# Reading a nanobody interface with an ABM domain protein, one mutant at a time

The target, an ABM domain-containing protein from Burkholderiales: MNITRINTFVAKDGMEKSLREFLVSIVPLVEQSQGCASCQLLQNQHKPNEFILIEAWDSVSAHKASLKNIPPEKFSVVAPMLANPPTGSYYAAQI

The starting binder, a 126-residue nanobody: QVQLVESGGGLVQAGDSLRLSCAASGRTFGVAIMAWFRQAPGKEREFVAAILLRDGITYYADSVRGRFTISKDNAKNTVNLRMNSLKSEDTAIYYCAAKPLYLLFMIADPEAYDYWGQGTQVTVSS

Computed backbone of the complex, before any changes:
Amino acid sequence: MNITRINTFVAKDGMEKSLREFLVSIVPLVEQSQGCASCQLLQNQHKPNEFILIEAWDSVSAHKASLKNIPPEKFSVVAPMLANPPTGSYYAAQI
Amino acid sequence: QVQLVESGGGLVQAGDSLRLSCAASGRTFGVAIMAWFRQAPGKEREFVAAILLRDGITYYADSVRGRFTISKDNAKNTVNLRMNSLKSEDTAIYYCAAKPLYLLFMIADPEAYDYWGQGTQVTVSS
């Protein structure tokens, strides 16, 4: 059964554009990862500092393994842009 | 291997302050993130605060923002949690945890942490 990962990111005030540019830059890395079927970046229409990555994966293990492919420097770049800890969960399709 | 030892817990009254410490030893050079989690009786372990050790960037759960402060002491290789304006709902076992930097996107997820201390009890009475 395929699994959906939904990740939420919230930018500090004034960092919305920087966070968006960062997230756009990692979408190809996610899409190229083993077991990734799709990756979509969304912005909340009413809260422009809020972003979601919706990712389709073959398994939870495939998603966790993909995080090791992100260069550590990218985590250091994005960390000061975030107002809150990044959050996320795994969702299984019910239909 | 990294070993984590918490200290500073105890019984206090609502409104009081406490300072928890987490001492790290062993192969600590690969640890990029340290965090505090807490677990109240009958509840899931929940994220409290985290610090990125290289640059000192911090994150907090909403329930503690403005009351708790996480900080590091490089000389003693410790991470501290100063807890002000304590409430009865802060009563829990507090755990120190550590993980590599590359898992930042799961920083509030206890399953993403590789190393854990044994915990220190904080009890806040009315």

The nanobody initially covered a largely nonpolar site. Its CDR3 reached target F9, F22, L67 and F75, while CDR2 lay along the target's helix and loop from A79 to P85. Numbering is sequential along each chain rather than by an antibody scheme.

All structures and binding changes here were computed from modelled interfaces, not measured. Each mutant was compared with the parent sequence, meaning the best design up to that point, and every substitution was in the binder.

## Mutant 1: positions 105 and 106

In CDR3, F became N at position 105 and M became Q at position 106. F105 had nestled among target F9, F22, I26, I70 and F75, and M106 against L67. Predicted affinity decreased sharply, and the complex could not be modelled reliably. Polar amides were probably poor replacements in such greasy surroundings.

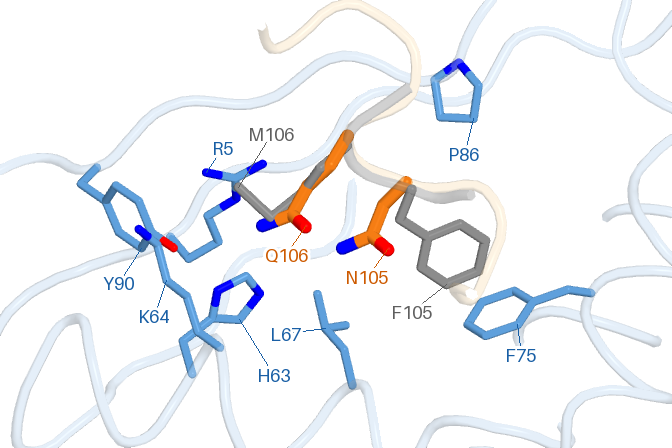
F105N and M106Q overlaid on the parent's pose near target L67 and F75, with old side chains gray, new ones orange and target residues blue. Throughout, dashed lines are the polar contacts of just the one model drawn; only those that persist from model to model count as bonds in the text.

## Mutant 2: positions 101 and 107

This CDR3 mutant combined L to W at position 101 with I to W at position 107. L101 had grazed target F75 and S76, while I107 rested on P85. The pair was predicted to be very harmful. No dependable binding arrangement emerged, perhaps because there was too little room for tryptophan.

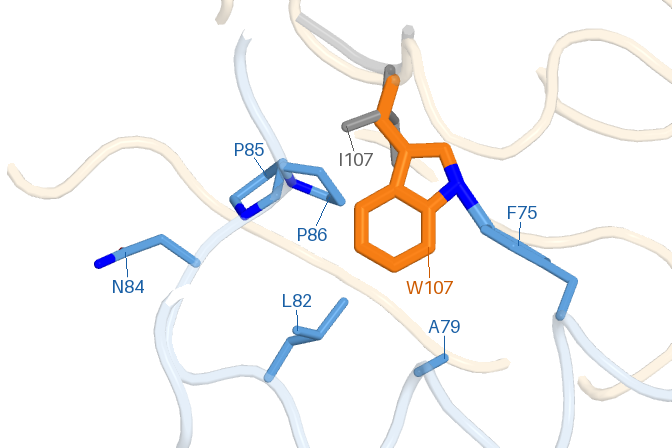
I107W near target P85 and P86.

## Mutant 3: positions 57 and 101

I went to L at position 57, which sat in CDR2 against target A79 and P80, and L went to F at position 101, beside target F75. Predicted affinity fell steeply, leaving the binder's placement uncertain. Both substitutions preserved hydrophobicity, so shape was the likelier problem.

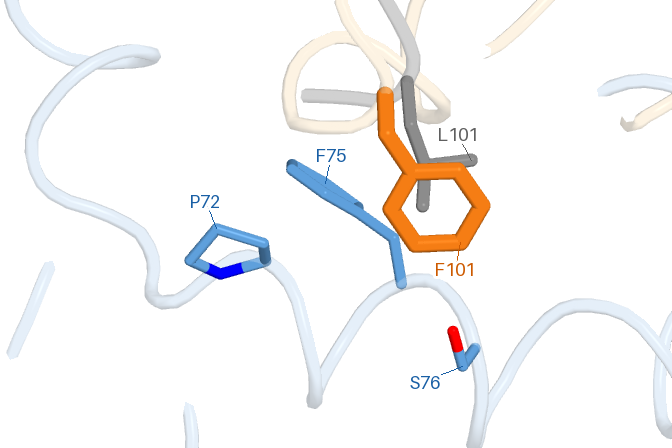
L101F beside target P72, F75 and S76.

## Mutant 4: positions 57 and 108

The substitutions were I to V at position 57, facing target A79 and P80, and A to V at position 108, in CDR3 against target P85. Predicted affinity increased, and this became the parent sequence. V57 kept its partners, while V108 reached target T87 as well as P85. That extra packing may explain the gain, though neither substitution was tested alone.

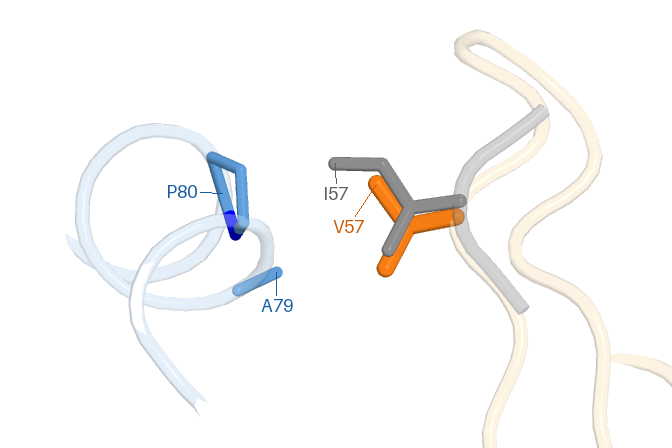
I57V against target A79 and P80.

## Mutant 5: positions 59 and 108

Y changed to W at position 59 and V to T at position 108. Y59, in CDR2, had hydrogen-bonded to the backbone of target A79 and lain along L82, N84 and P85. V108 had touched target P85 and T87.

The combination was predicted to be harmful. W59 kept the packing without the hydrogen bond, T108 lost target T87, and binder V57 slipped off A79. Any of these losses could have mattered.

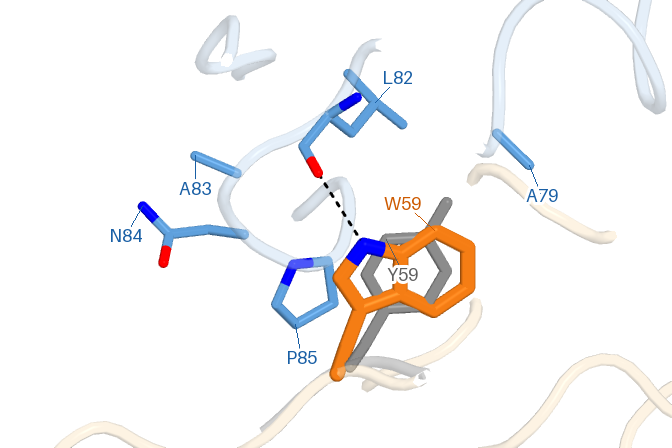
Y59W along target A79, L82, N84 and P85.

## Mutant 6: positions 102 and 103

Next came Y to E at position 102 and L to Q at position 103, CDR3 residues that had met target K68 and F75, and L67, respectively. Predicted affinity decreased. E102 only skimmed target P72, F75 and S76, while Q103 touched L67 and F75. A charge beside this nonpolar patch may have been costly.

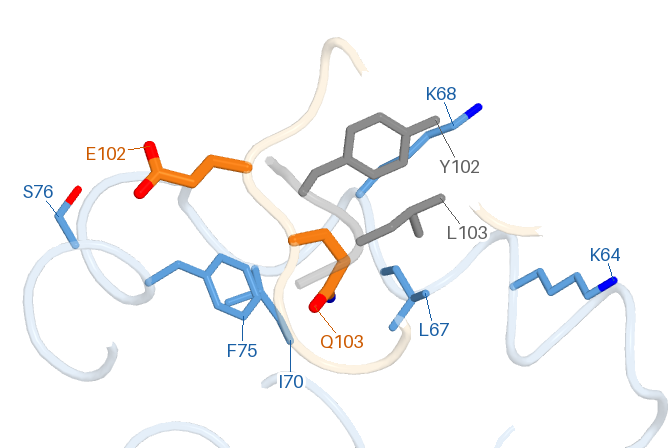
Y102E and L103Q near target L67, K68 and F75.

## Mutant 7: position 111

E was shortened to D at position 111, a CDR3 residue that had brushed target K64 and Y90. This was predicted to be helpful and was carried forward. D111 made no lasting contact, but binder Y102 gained target L67 as L103 lost it, and I107 reached target P86. The benefit may have come indirectly, through the loop settling differently.

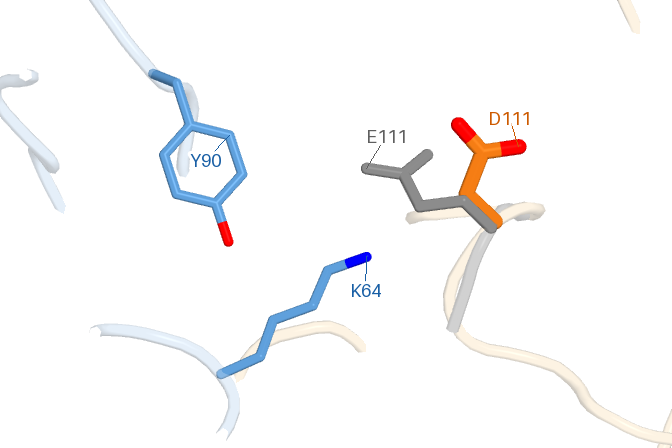
E111D near target K64 and Y90.

## Mutant 8: position 29

F became G at position 29, a CDR1 residue without a consistent target partner. The substitution was predicted to be harmless but brought no gain, so it was not kept. G29 also stayed clear of the target, which probably explains the indifference.

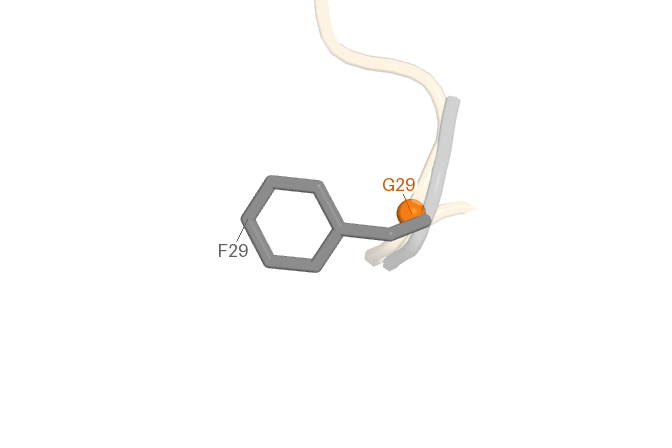
F29G, with no target residue close enough to draw.

## Mutant 9: positions 99 and 109

This mutant paired K to A at position 99 with D to E at position 109. Neither CDR3 residue had held onto the target. Predicted affinity increased, and both entered the parent sequence.

E109 formed a salt bridge with target R5, and the backbone of binder F105 hydrogen-bonded to target R5 and N7. Binder F47 and I107 eased off target P85, and F105 off P86. Glutamate's longer reach plausibly helped, although A99, still away from the target, may have contributed through loop shape.

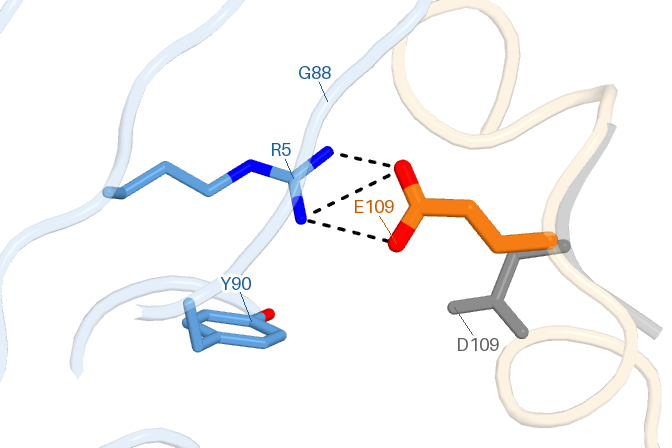
D109E near target R5, G88 and Y90.

## Mutant 10: positions 109 and 111

E went to I at position 109, the partner of target R5, and D went to L at position 111, which now grazed target K64. A large decrease in predicted affinity followed, with no trustworthy model of the complex. Isoleucine cannot form a salt bridge, making that loss a likely contributor.

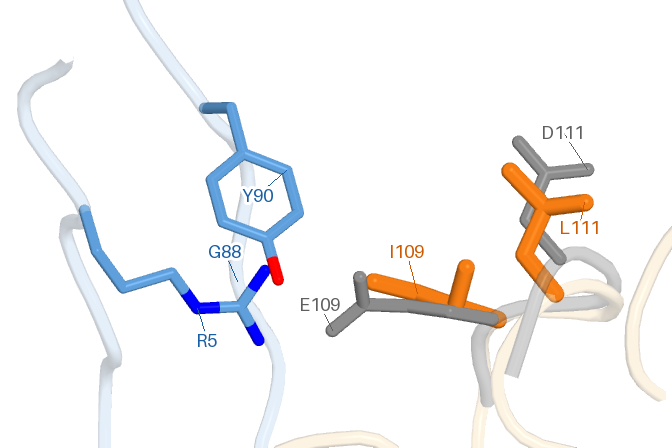
E109I and D111L overlaid on the parent's pose near target R5 and Y90.

## Mutant 11: positions 59 and 105

Here Y became R at position 59 and F became H at position 105. Y59 had gripped the target's A79 to P85 stretch, and F105's ring had met target F9, F22 and F75. The pair was predicted to be severely harmful, and the binding mode was unresolved. Both replacements were more polar, probably weakening separate anchors at once.

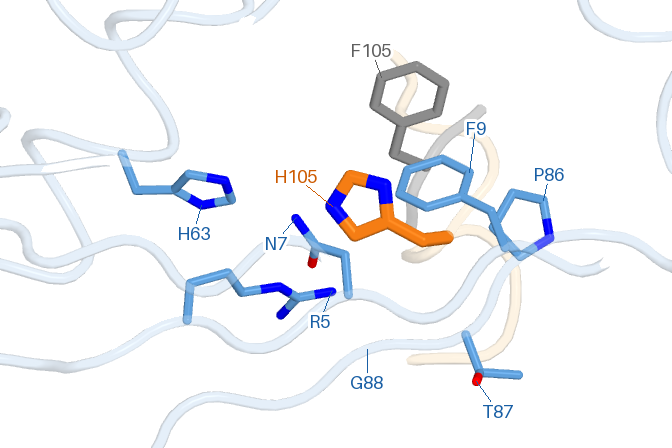
F105H near target R5, N7 and F9.

## Mutant 12: positions 101 and 111

L changed to I at position 101, against target F75, and D changed to I at position 111, near target K64. Predicted affinity was essentially unchanged, and the parent stayed. I101 touched target P72 and F75, and position 111 made a backbone hydrogen bond to K64. This tolerance of a hydrophobe at 111 pointed toward position 109 as the trouble in mutant 10.

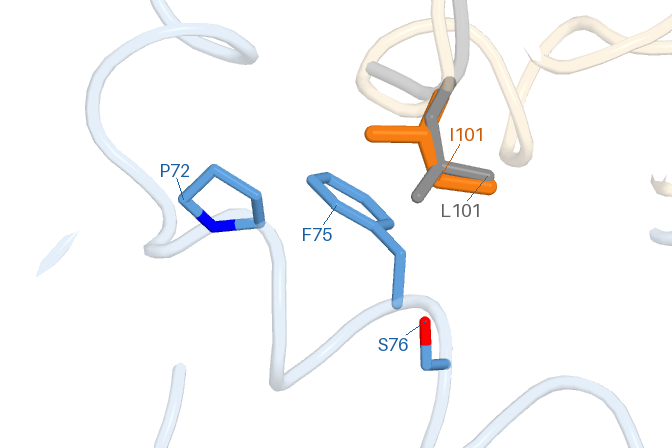
L101I beside target P72, F75 and S76.

## Mutant 13: positions 104 and 107

The CDR3 substitutions were L to M at position 104, against target F75 and A79, and I to W at position 107, just within reach of target P85 and P86. Predicted affinity decreased greatly. M104 retained its partners and W107 met P85, but binder V57 lost target A79 and P80, and F105 lost its bond to R5. As in mutant 2, tryptophan's bulk may have displaced the binder.

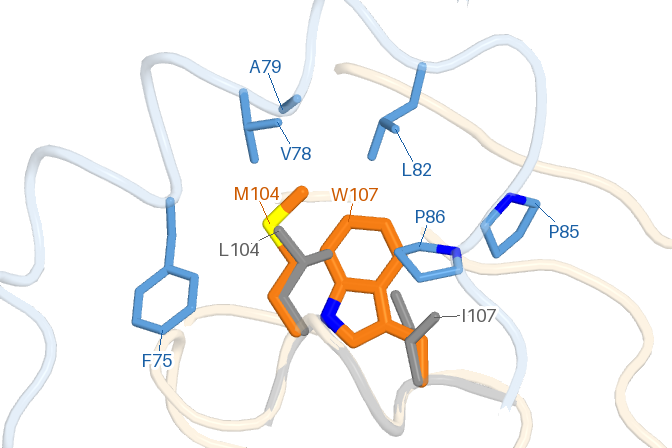
L104M and I107W near target F75, A79 and P85.

## Mutant 14: positions 104 and 109

L became E at position 104, which faced target F75 and A79, and E became F at position 109, the partner of target R5. This was predicted to be very harmful, and no credible pose was found. It probably mismatched both sites, putting a charge on a nonpolar surface and removing one from beside arginine.

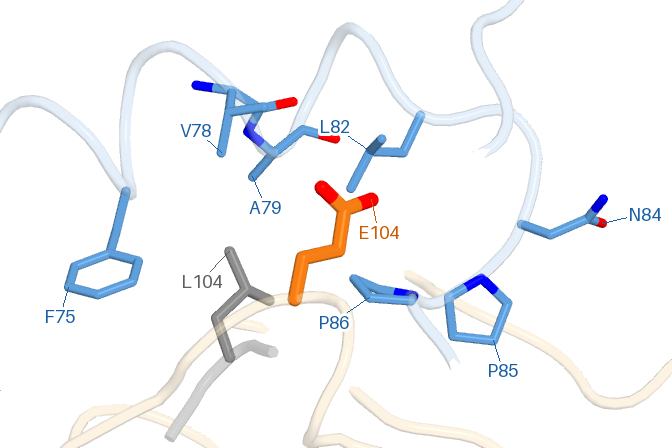
L104E overlaid on the parent's pose near target F75, V78 and A79.

## Mutant 15: positions 52 and 59

In CDR2, L went to R at position 52, which had skimmed target A79, and Y went to W at position 59, which had bonded to A79's backbone. Predicted affinity dropped a long way. R52 merely brushed target S76, and W59 kept only P85. Binder V57 and L101 also lost their packing, suggesting that the larger side chains pushed this face away.

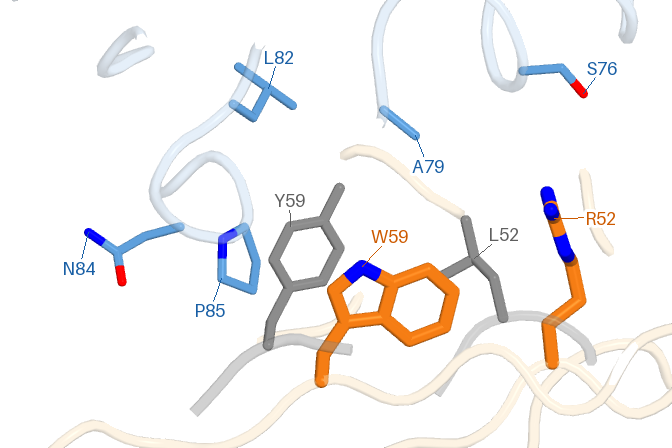
L52R and Y59W near target S76, A79 and P85.

## Mutant 16: positions 57 and 105

V changed to T at position 57, against target A79 and P80, and F changed to Q at position 105, among target F9, F22 and F75. The mutant was predicted to be strongly harmful.

Q105 hydrogen-bonded to target N7 and H63 but left the aromatic cluster. T57 made only glancing contact, and binder Y59 lost its bond to target A79. New hydrogen bonds apparently could not repay the lost hydrophobic burial.

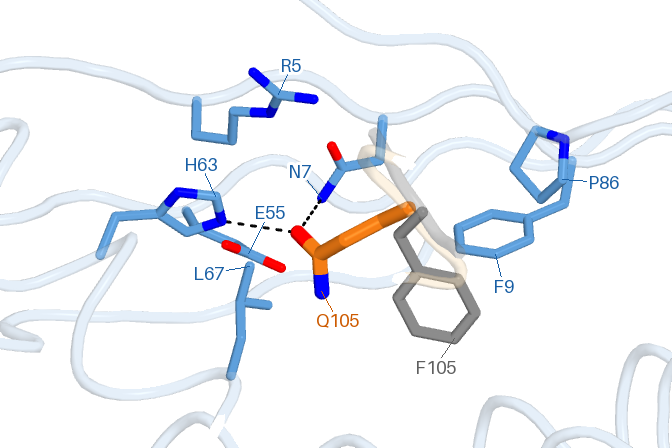
F105Q near target N7, F9 and H63.

## Mutant 17: positions 59 and 108

Y became N at position 59, beside the target's A79 to P85 stretch, and V became G at position 108, over target P85 and T87. Predicted affinity decreased heavily. N59 retained only P85, G108 scarcely reached P86, and binder F105 lost its bond to target R5. The smaller residues probably left this surface poorly filled.

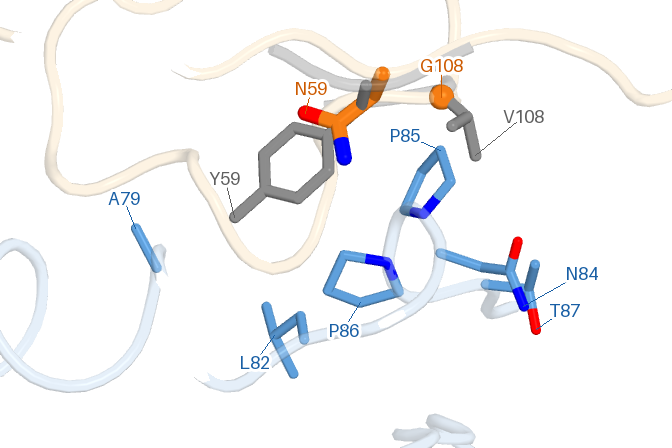
Y59N and V108G near target A79, P85 and T87.

## Mutant 18: positions 108 and 111

V went to P at position 108, over target P85 and T87, and D returned to E at position 111, near target K64. Together they were predicted to be very harmful. P108 exchanged T87 for P86, E111 still grazed K64, and binder F105 lost its bond to target R5. Proline may have distorted the loop, and the reversion also undid mutant 7's helpful substitution.

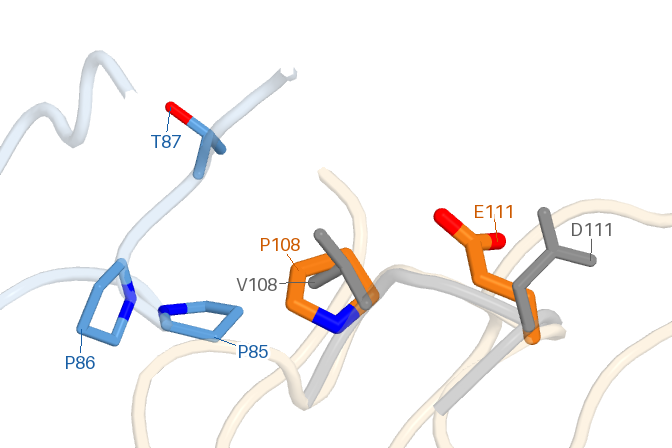
V108P and D111E, with target P85, P86 and T87.

## Mutant 19: positions 102 and 103

Y changed to S at position 102, against target L67, K68 and F75, and L changed to R at position 103, lightly touching L67. The pair was predicted to be harmless, and the parent stayed. S102 kept only L67, and R103 sat near the like-charged target K64. The contacts did not explain this tolerance, but it suggested that mutant 6 had suffered from its particular replacements or its earlier parent.

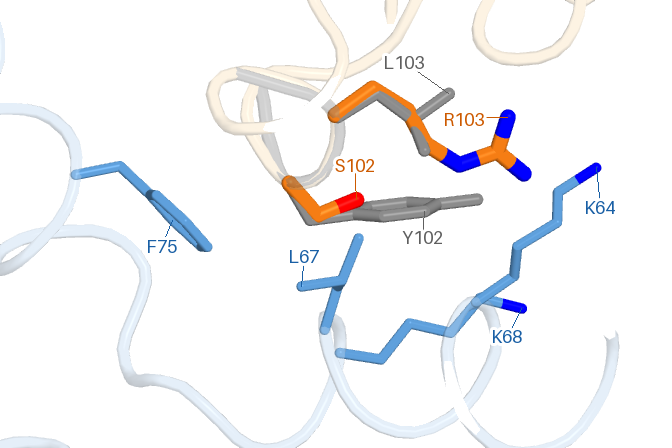
Y102S and L103R near target K64, L67, K68 and F75.

## The resulting design

The best design was mutant 9: QVQLVESGGGLVQAGDSLRLSCAASGRTFGVAIMAWFRQAPGKEREFVAAILLRDGVTYYADSVRGRFTISKDNAKNTVNLRMNSLKSEDTAIYYCAAAPLYLLFMIVEPDAYDYWGQGTQVTVSS

It carried I57V, K99A, A108V, D109E and E111D. Its predicted affinity was far above that of the starting binder, and its interface was modelled with confidence.

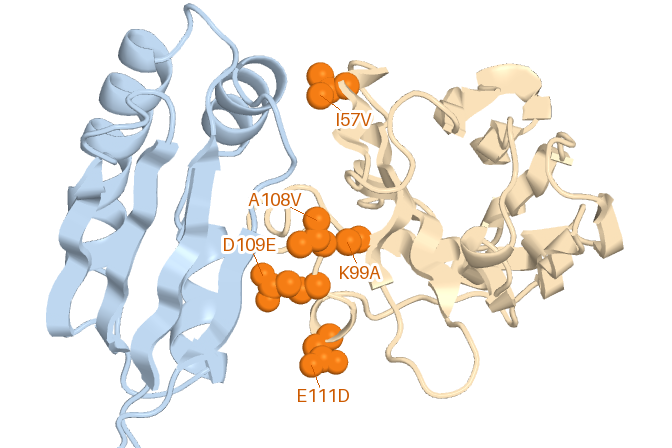
The final complex, with the target pale blue, the binder pale orange and side chains that differ from the start as orange spheres.

## What this target wants from a binder

The predictions favored a hydrophobic CDR3 center: F105 among target F9, F22 and F75, L104 against F75 and A79, and M106 against H63, K64, L67 and Y90. Beside it, they favored an acid long enough to reach target R5, supplied by E109, with F105's backbone bonding to R5 and N7.

Along target A79 to T87, the preferred binder residues were compact valines at 57 and 108 and tyrosine at 59, which combined packing with a hydrogen bond to A79's backbone. Framework R65 added a bond to target N84. Binder positions 29, 102 and 103 looked more forgiving, as did 111, although D there outperformed E.

The predictions disfavored polar replacements at binder positions 104 to 106, hydrophobes at 109, replacement of Y59, large aromatics at 101 or 107, and T, G or P at 108. These substitutions were all tested in pairs, so the blame assigned to each remains an inference.